# Reading a nanobody's interface with phosphoglycolate phosphatase

The starting design is a nanobody modelled against helices and neighbouring loops of phosphoglycolate phosphatase from Myxococcales. All structures and binding effects here are computed, not measured, and may be mistaken.

Target sequence: MGAMRPTVLLFDIDGTLVTTGGAGRRSMELAFQQLHGRPDACDSFKMSGMTDRAIVRKGLHAIGAEDSEAAIDALIAAYVAHLTQEVHRVDEQNYRVFPGMREAVREARSRAGFAVGLGTGNVREGARVKLERVSIYDQFDFGGFGCDNEDRVELIRCGAKAGAARLGLPMEECRVVIIGDTPKDVHAARGIGAECIGVGTGSYTPEVLMEAGATVAFPDFTHRDALAVLLGGR

Starting nanobody: QVQLVESGGGLVQSGDSLRLSCTASGRTSSFLLMGWYRQAPGKRRELVADIDIDGSAVYADSVKGRFTISRDNTKDTVYLQMNSLKPEDTAVYYCNAFSDDERKAYWGKGTQVTVSS

Numbering runs sequentially along each chain, without an antibody scheme. In the binder's CDR1, L32 rests on target P183 and K184, and L33 on target H187. CDR2 gathers around H187 too, while its D52 and D54 form salt bridges with K184. Framework residues Y37 and L47 meet target R190, and CDR3 spans target K46, P183, S203, Y204, V208, E211 and A212.

Each step edits the baseline, meaning the best design so far.

## 1. L33->I/S56->Y/R103->V

What happens when all three binder loops change together?

Result: The variant is predicted to bind worse, and the baseline stays. Originally, binder L33 touches target H187, binder S56 hydrogen-bonds to target D151, and binder R103 bonds to the backbone of target S203. The variant has no reliable pose, so its contacts are unknown, and no single edit can be blamed.

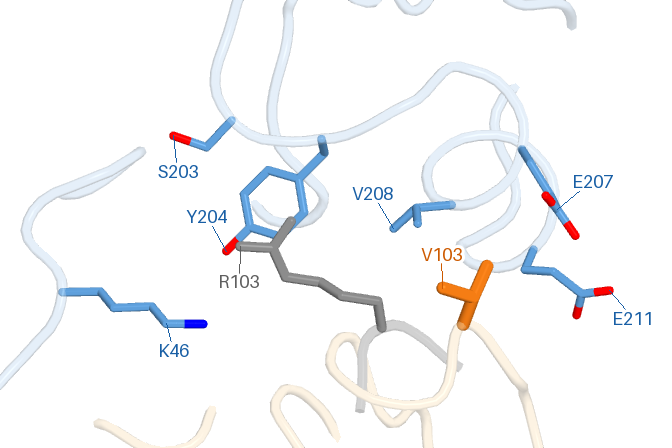
R103->V near target K46, S203, Y204 and V208, with the old side chain gray, the new one orange and target residues blue. These views use one predicted model apiece and draw its polar contacts as dashes; the text counts only contacts that most of the models share.

## 2. D100->F

Can an aromatic ring stand in for this CDR3 aspartate?

Result: Predicted binding is far worse, so D100 stays. The aspartate forms a salt bridge with target K46 and a hydrogen bond with target Y204. Phenylalanine can make neither, which probably explains the drop, although the variant cannot be placed with confidence.

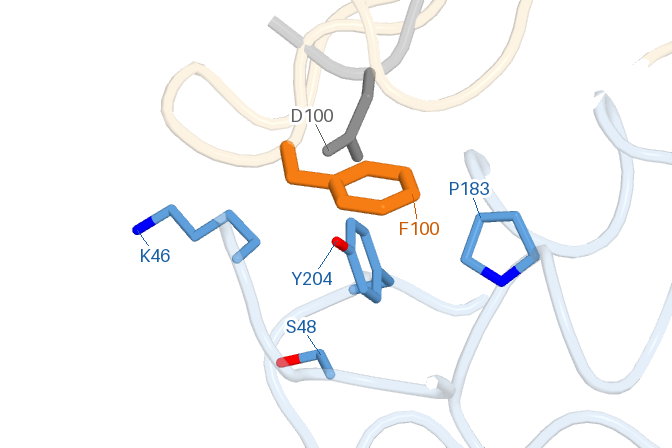
D100->F beside target K46, P183 and Y204.

## 3. V58->I

What does one more carbon do at this CDR2 position?

Result: The design is predicted to bind better and becomes the baseline. Valine lies against target V153, H187 and G191. Isoleucine keeps those neighbours and also reaches target R190, suggesting that it fills the space against these helices more fully.

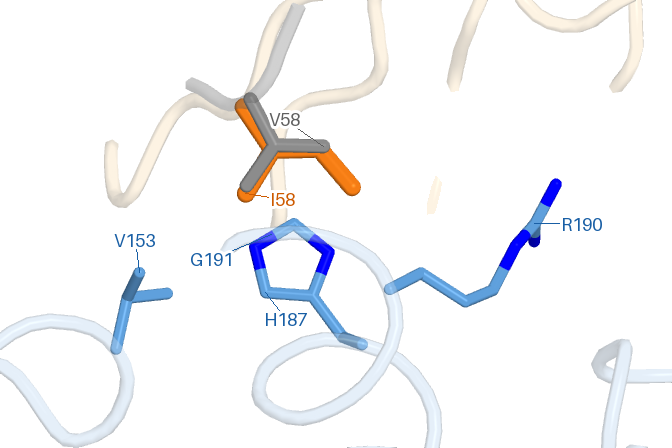
V58->I among target V153, H187, R190 and G191.

## 4. L32->F

How does a larger hydrophobic side chain fare in CDR1?

Result: This variant is predicted to bind worse and is set aside. In the baseline, leucine touches target P183; phenylalanine adds K184 and H187. Binder D50 gains a salt bridge to target R190 but stops packing on H187. Binder L47 also leaves R190, and binder S56 loses its backbone hydrogen bond to H187. The ring may win its contacts at its neighbours' expense.

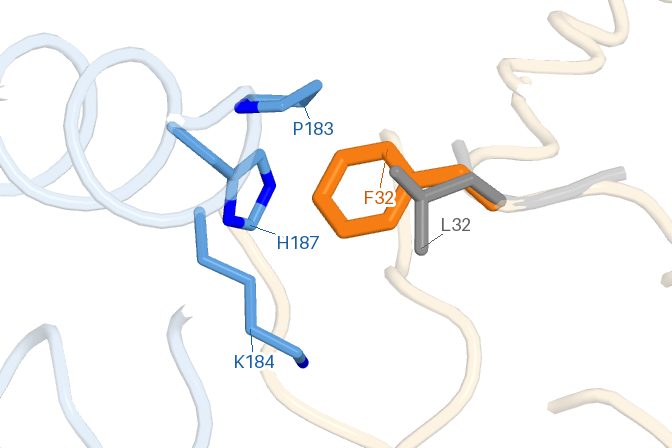
L32->F beside target P183, K184 and H187.

## 5. S56->D

What if this CDR2 serine becomes an acid?

Result: The prediction is for worse binding, leaving the baseline unchanged. Serine hydrogen-bonds to target D151. Aspartate retains the backbone bond to target H187 but replaces the D151 bond with a close approach of negative charges, a likely source of repulsion.

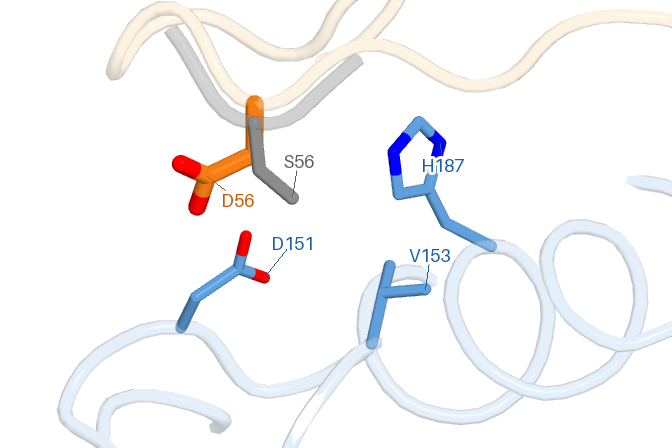
S56->D near target D151, V153 and H187.

## 6. S56->E

How does a longer acid behave in the same place?

Result: It too is predicted to bind worse, and serine remains. Glutamate lies against target D151, V153 and H187 and hydrogen-bonds to the backbone of target R152 and V153. Yet its charge is still near D151, and binder I58 loses touch with V153. These costs seem to outweigh the additions.

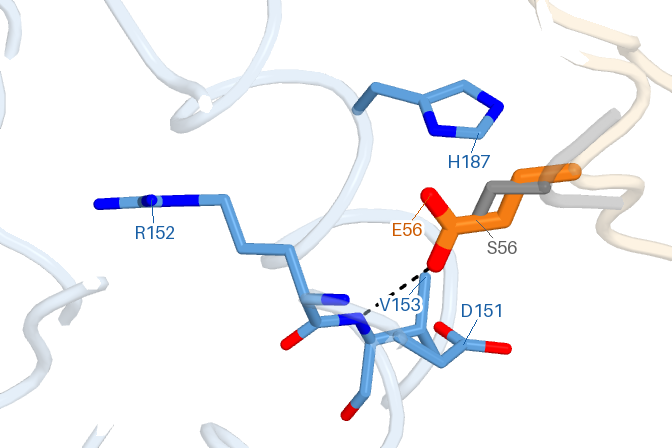
S56->E with target D151, R152, V153 and H187.

## 7. D100->Y

Can a ring bearing a hydroxyl serve at binder position 100?

Result: The tyrosine variant is predicted to bind far worse and is dropped. No dependable pose emerges. Tyrosine can hydrogen-bond but, like phenylalanine, cannot replace aspartate's salt bridge to target K46. The lost charge, the added bulk or both may be responsible.

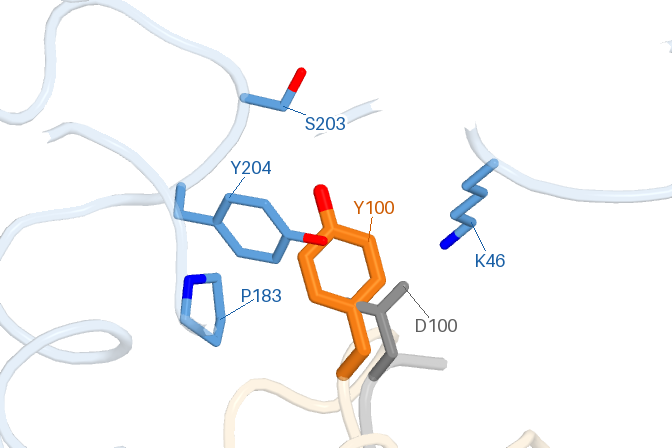
D100->Y laid onto the earlier design's pose, near target K46, S203 and Y204.

## 8. R103->Q

What follows from making this CDR3 residue neutral but still polar?

Result: Predicted binding is better, and Q103 joins the baseline. Like arginine, glutamine bonds to the backbone of target S203 and rests on target Y204 and V208, but it puts no positive charge near target K46. Relief of that repulsion is a plausible cause. Elsewhere, binder L32 regains target K184, binder F98 trades target A212 for Y204, and binder A105 loses its backbone bond to target E211.

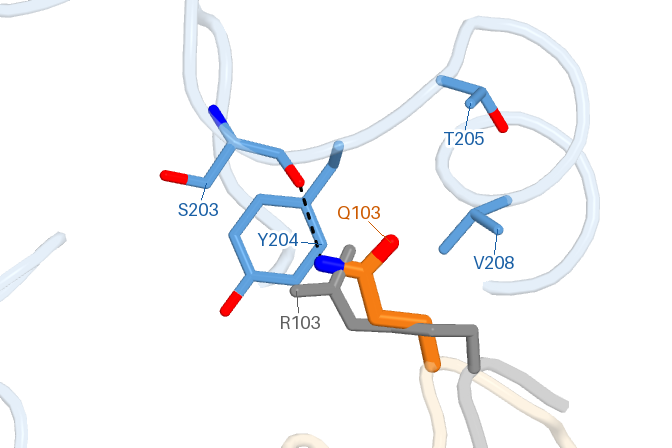
R103->Q beside target S203, Y204 and V208.

## 9. L33->M/D52->L/S56->D

What comes of a methionine in CDR1, with one acid removed from CDR2 and another added?

Result: Together the edits are predicted to bind better, and all three carry forward. Binder residue 33 switches from target H187 to A212. Binder L52 packs against H187, giving up aspartate's salt bridge to target K184, and binder D54 loses its bridge as well. Binder D56 sits near the like charge of target D151. Meanwhile, binder Y37, F98 and A105 recover interactions with target R190, A212 and E211, respectively.

Since S56->D alone is unfavorable in step 5, the gain probably comes from one or both of its companions, but this step cannot separate them.

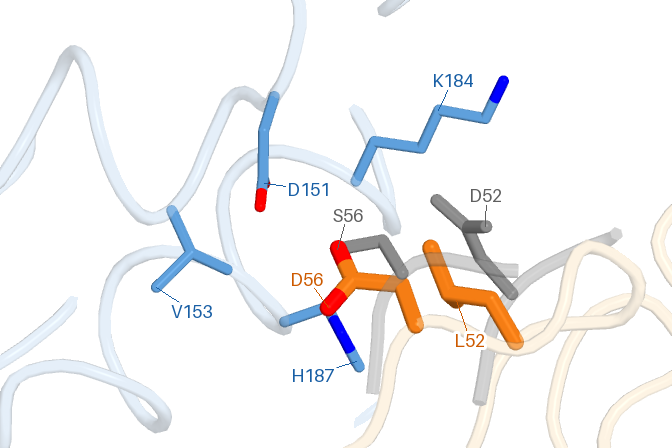
S56->D and D52->L with target D151, V153, K184 and H187.

## 10. M33->R/D56->N/D100->N

Suppose the binder gains an arginine while two acids become amides: what then?

Result: Binding is predicted to be far worse, and the baseline holds. The edits remove the charge beside target D151, but also the charge paired with target K46 and the methionine on target A212. Losing D100 is a reasonable suspect given steps 2 and 7, though there is no trustworthy pose and no edit is isolated.

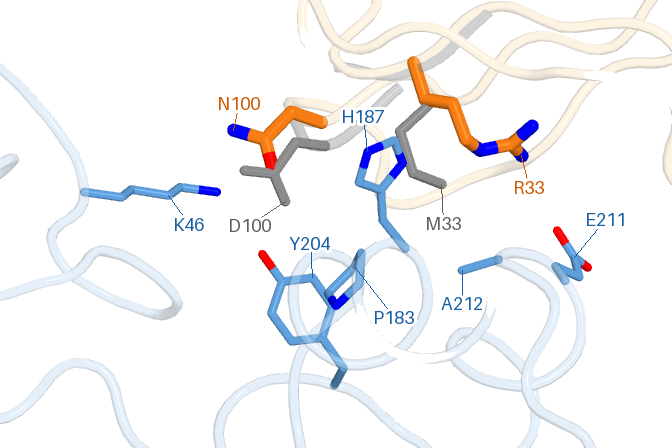
M33->R and D100->N laid onto the earlier design's pose, near target K46, H187, Y204 and A212.

## 11. L52->Q

Does binder position 52 take a polar side chain of similar size?

Result: With glutamine the design is predicted to bind far worse, so leucine is kept. Leucine lies against target H187, whereas the variant's placement is uncertain. Nonpolar packing appears to matter here. The earlier aspartate may have been tolerated because it paired with target K184, a salt bridge glutamine cannot form.

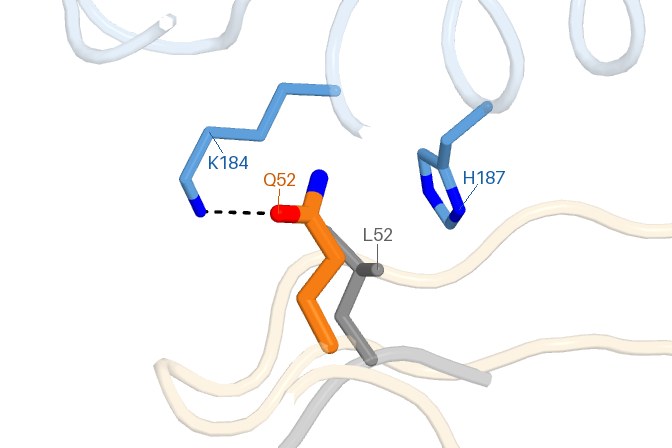
L52->Q beside target K184 and H187.

## 12. A105->T

What does a branched, polar residue do in place of this CDR3 alanine?

Result: Worse binding is predicted, and alanine stays. It nestles against target E211 and bonds to it through the backbone, while threonine only grazes E211. Binder D100 gains packing on target K46, but binder Y37 and F98 lose theirs on target R190 and A212. The branch may prevent a close approach.

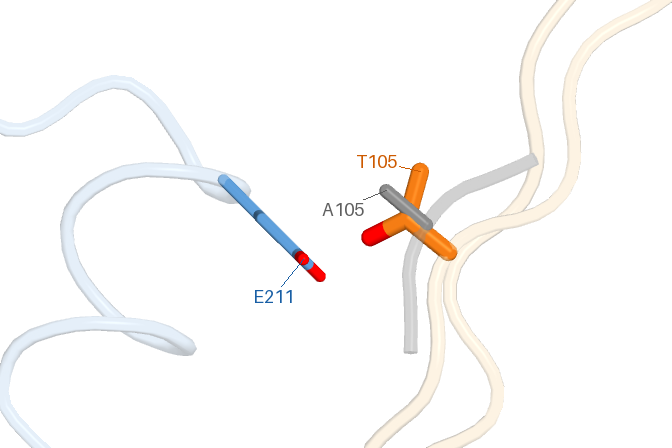
A105->T next to target E211.

## 13. D56->I

What if the binder's acid facing target D151 turns hydrophobic?

Result: The variant is predicted to bind far worse and is not kept. Isoleucine touches D151 without the charge conflict, but the backbone bond to target H187 disappears and the nanobody shifts. Binder D50 also loses its hydrogen bond to H187, and binder Y37 its packing on target R190. A branched, nonpolar group beside a carboxylate may unseat the loop.

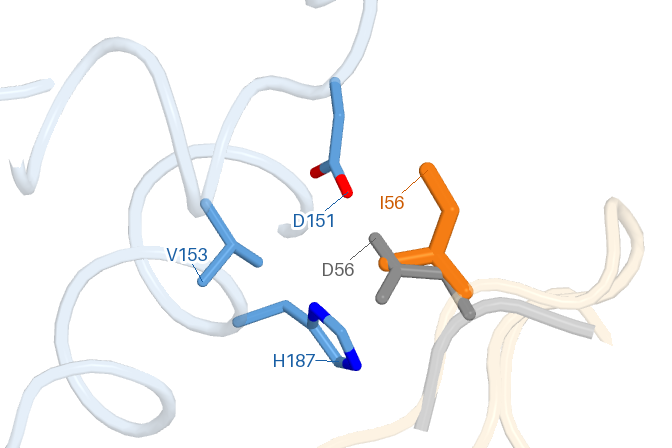
D56->I near target D151, V153 and H187.

## 14. M33->R/D50->S/D100->V

How does arginine in CDR1 combine with serine and valine in place of two acids?

Result: The combination is predicted to bind far worse, so the baseline stands. The replaced residues engage target A212, H187, K46 and Y204. Disturbing so much of the interface could explain the drop, but without a credible pose or separate tests, each edit's share is unknown.

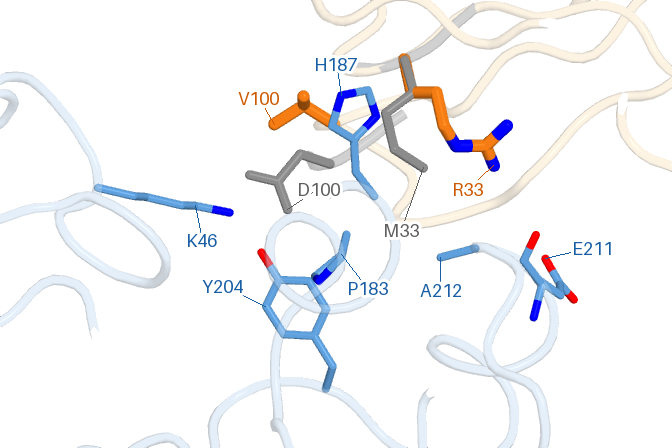
M33->R and D100->V laid onto the earlier design's pose, with target K46, H187, Y204 and A212.

## What this target wants from a binder

The best design comes from step 9 and carries L33->M/D52->L/S56->D/V58->I/R103->Q. It is predicted to bind far better than the start, with a confidently modelled interface.

Final nanobody: QVQLVESGGGLVQSGDSLRLSCTASGRTSSFLMMGWYRQAPGKRRELVADILIDGDAIYADSVKGRFTISRDNTKDTVYLQMNSLKPEDTAVYYCNAFSDDEQKAYWGKGTQVTVSS

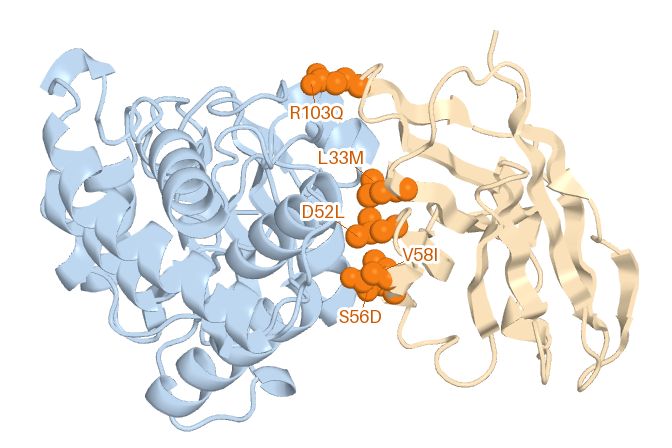
The whole final complex, with the target pale blue, the binder pale orange and side chains that differ from the start as orange spheres.

Along the target's helices, the predictions favor aliphatic packing: binder L52 on target H187, and binder I58 across H187, R190 and G191. Hydrogen bonds from binder D50 and the backbone of residue 56 to H187, and from binder Y37 to R190, accompany it. Binder M33 and F98 cover target A212, though neither is tested alone.

At the target's loops, they favor aspartate at binder position 100, pairing with target K46 and Y204, and neutral glutamine over arginine at binder position 103.

They disfavor replacing D100, putting glutamine at 52, and adding bulk as phenylalanine at 32 or threonine at 105. Binder position 56 appears to prefer a small polar residue: serine beats either acid in direct comparisons, and aspartate far outperforms isoleucine. The final design's D56 may therefore be tolerated rather than helpful.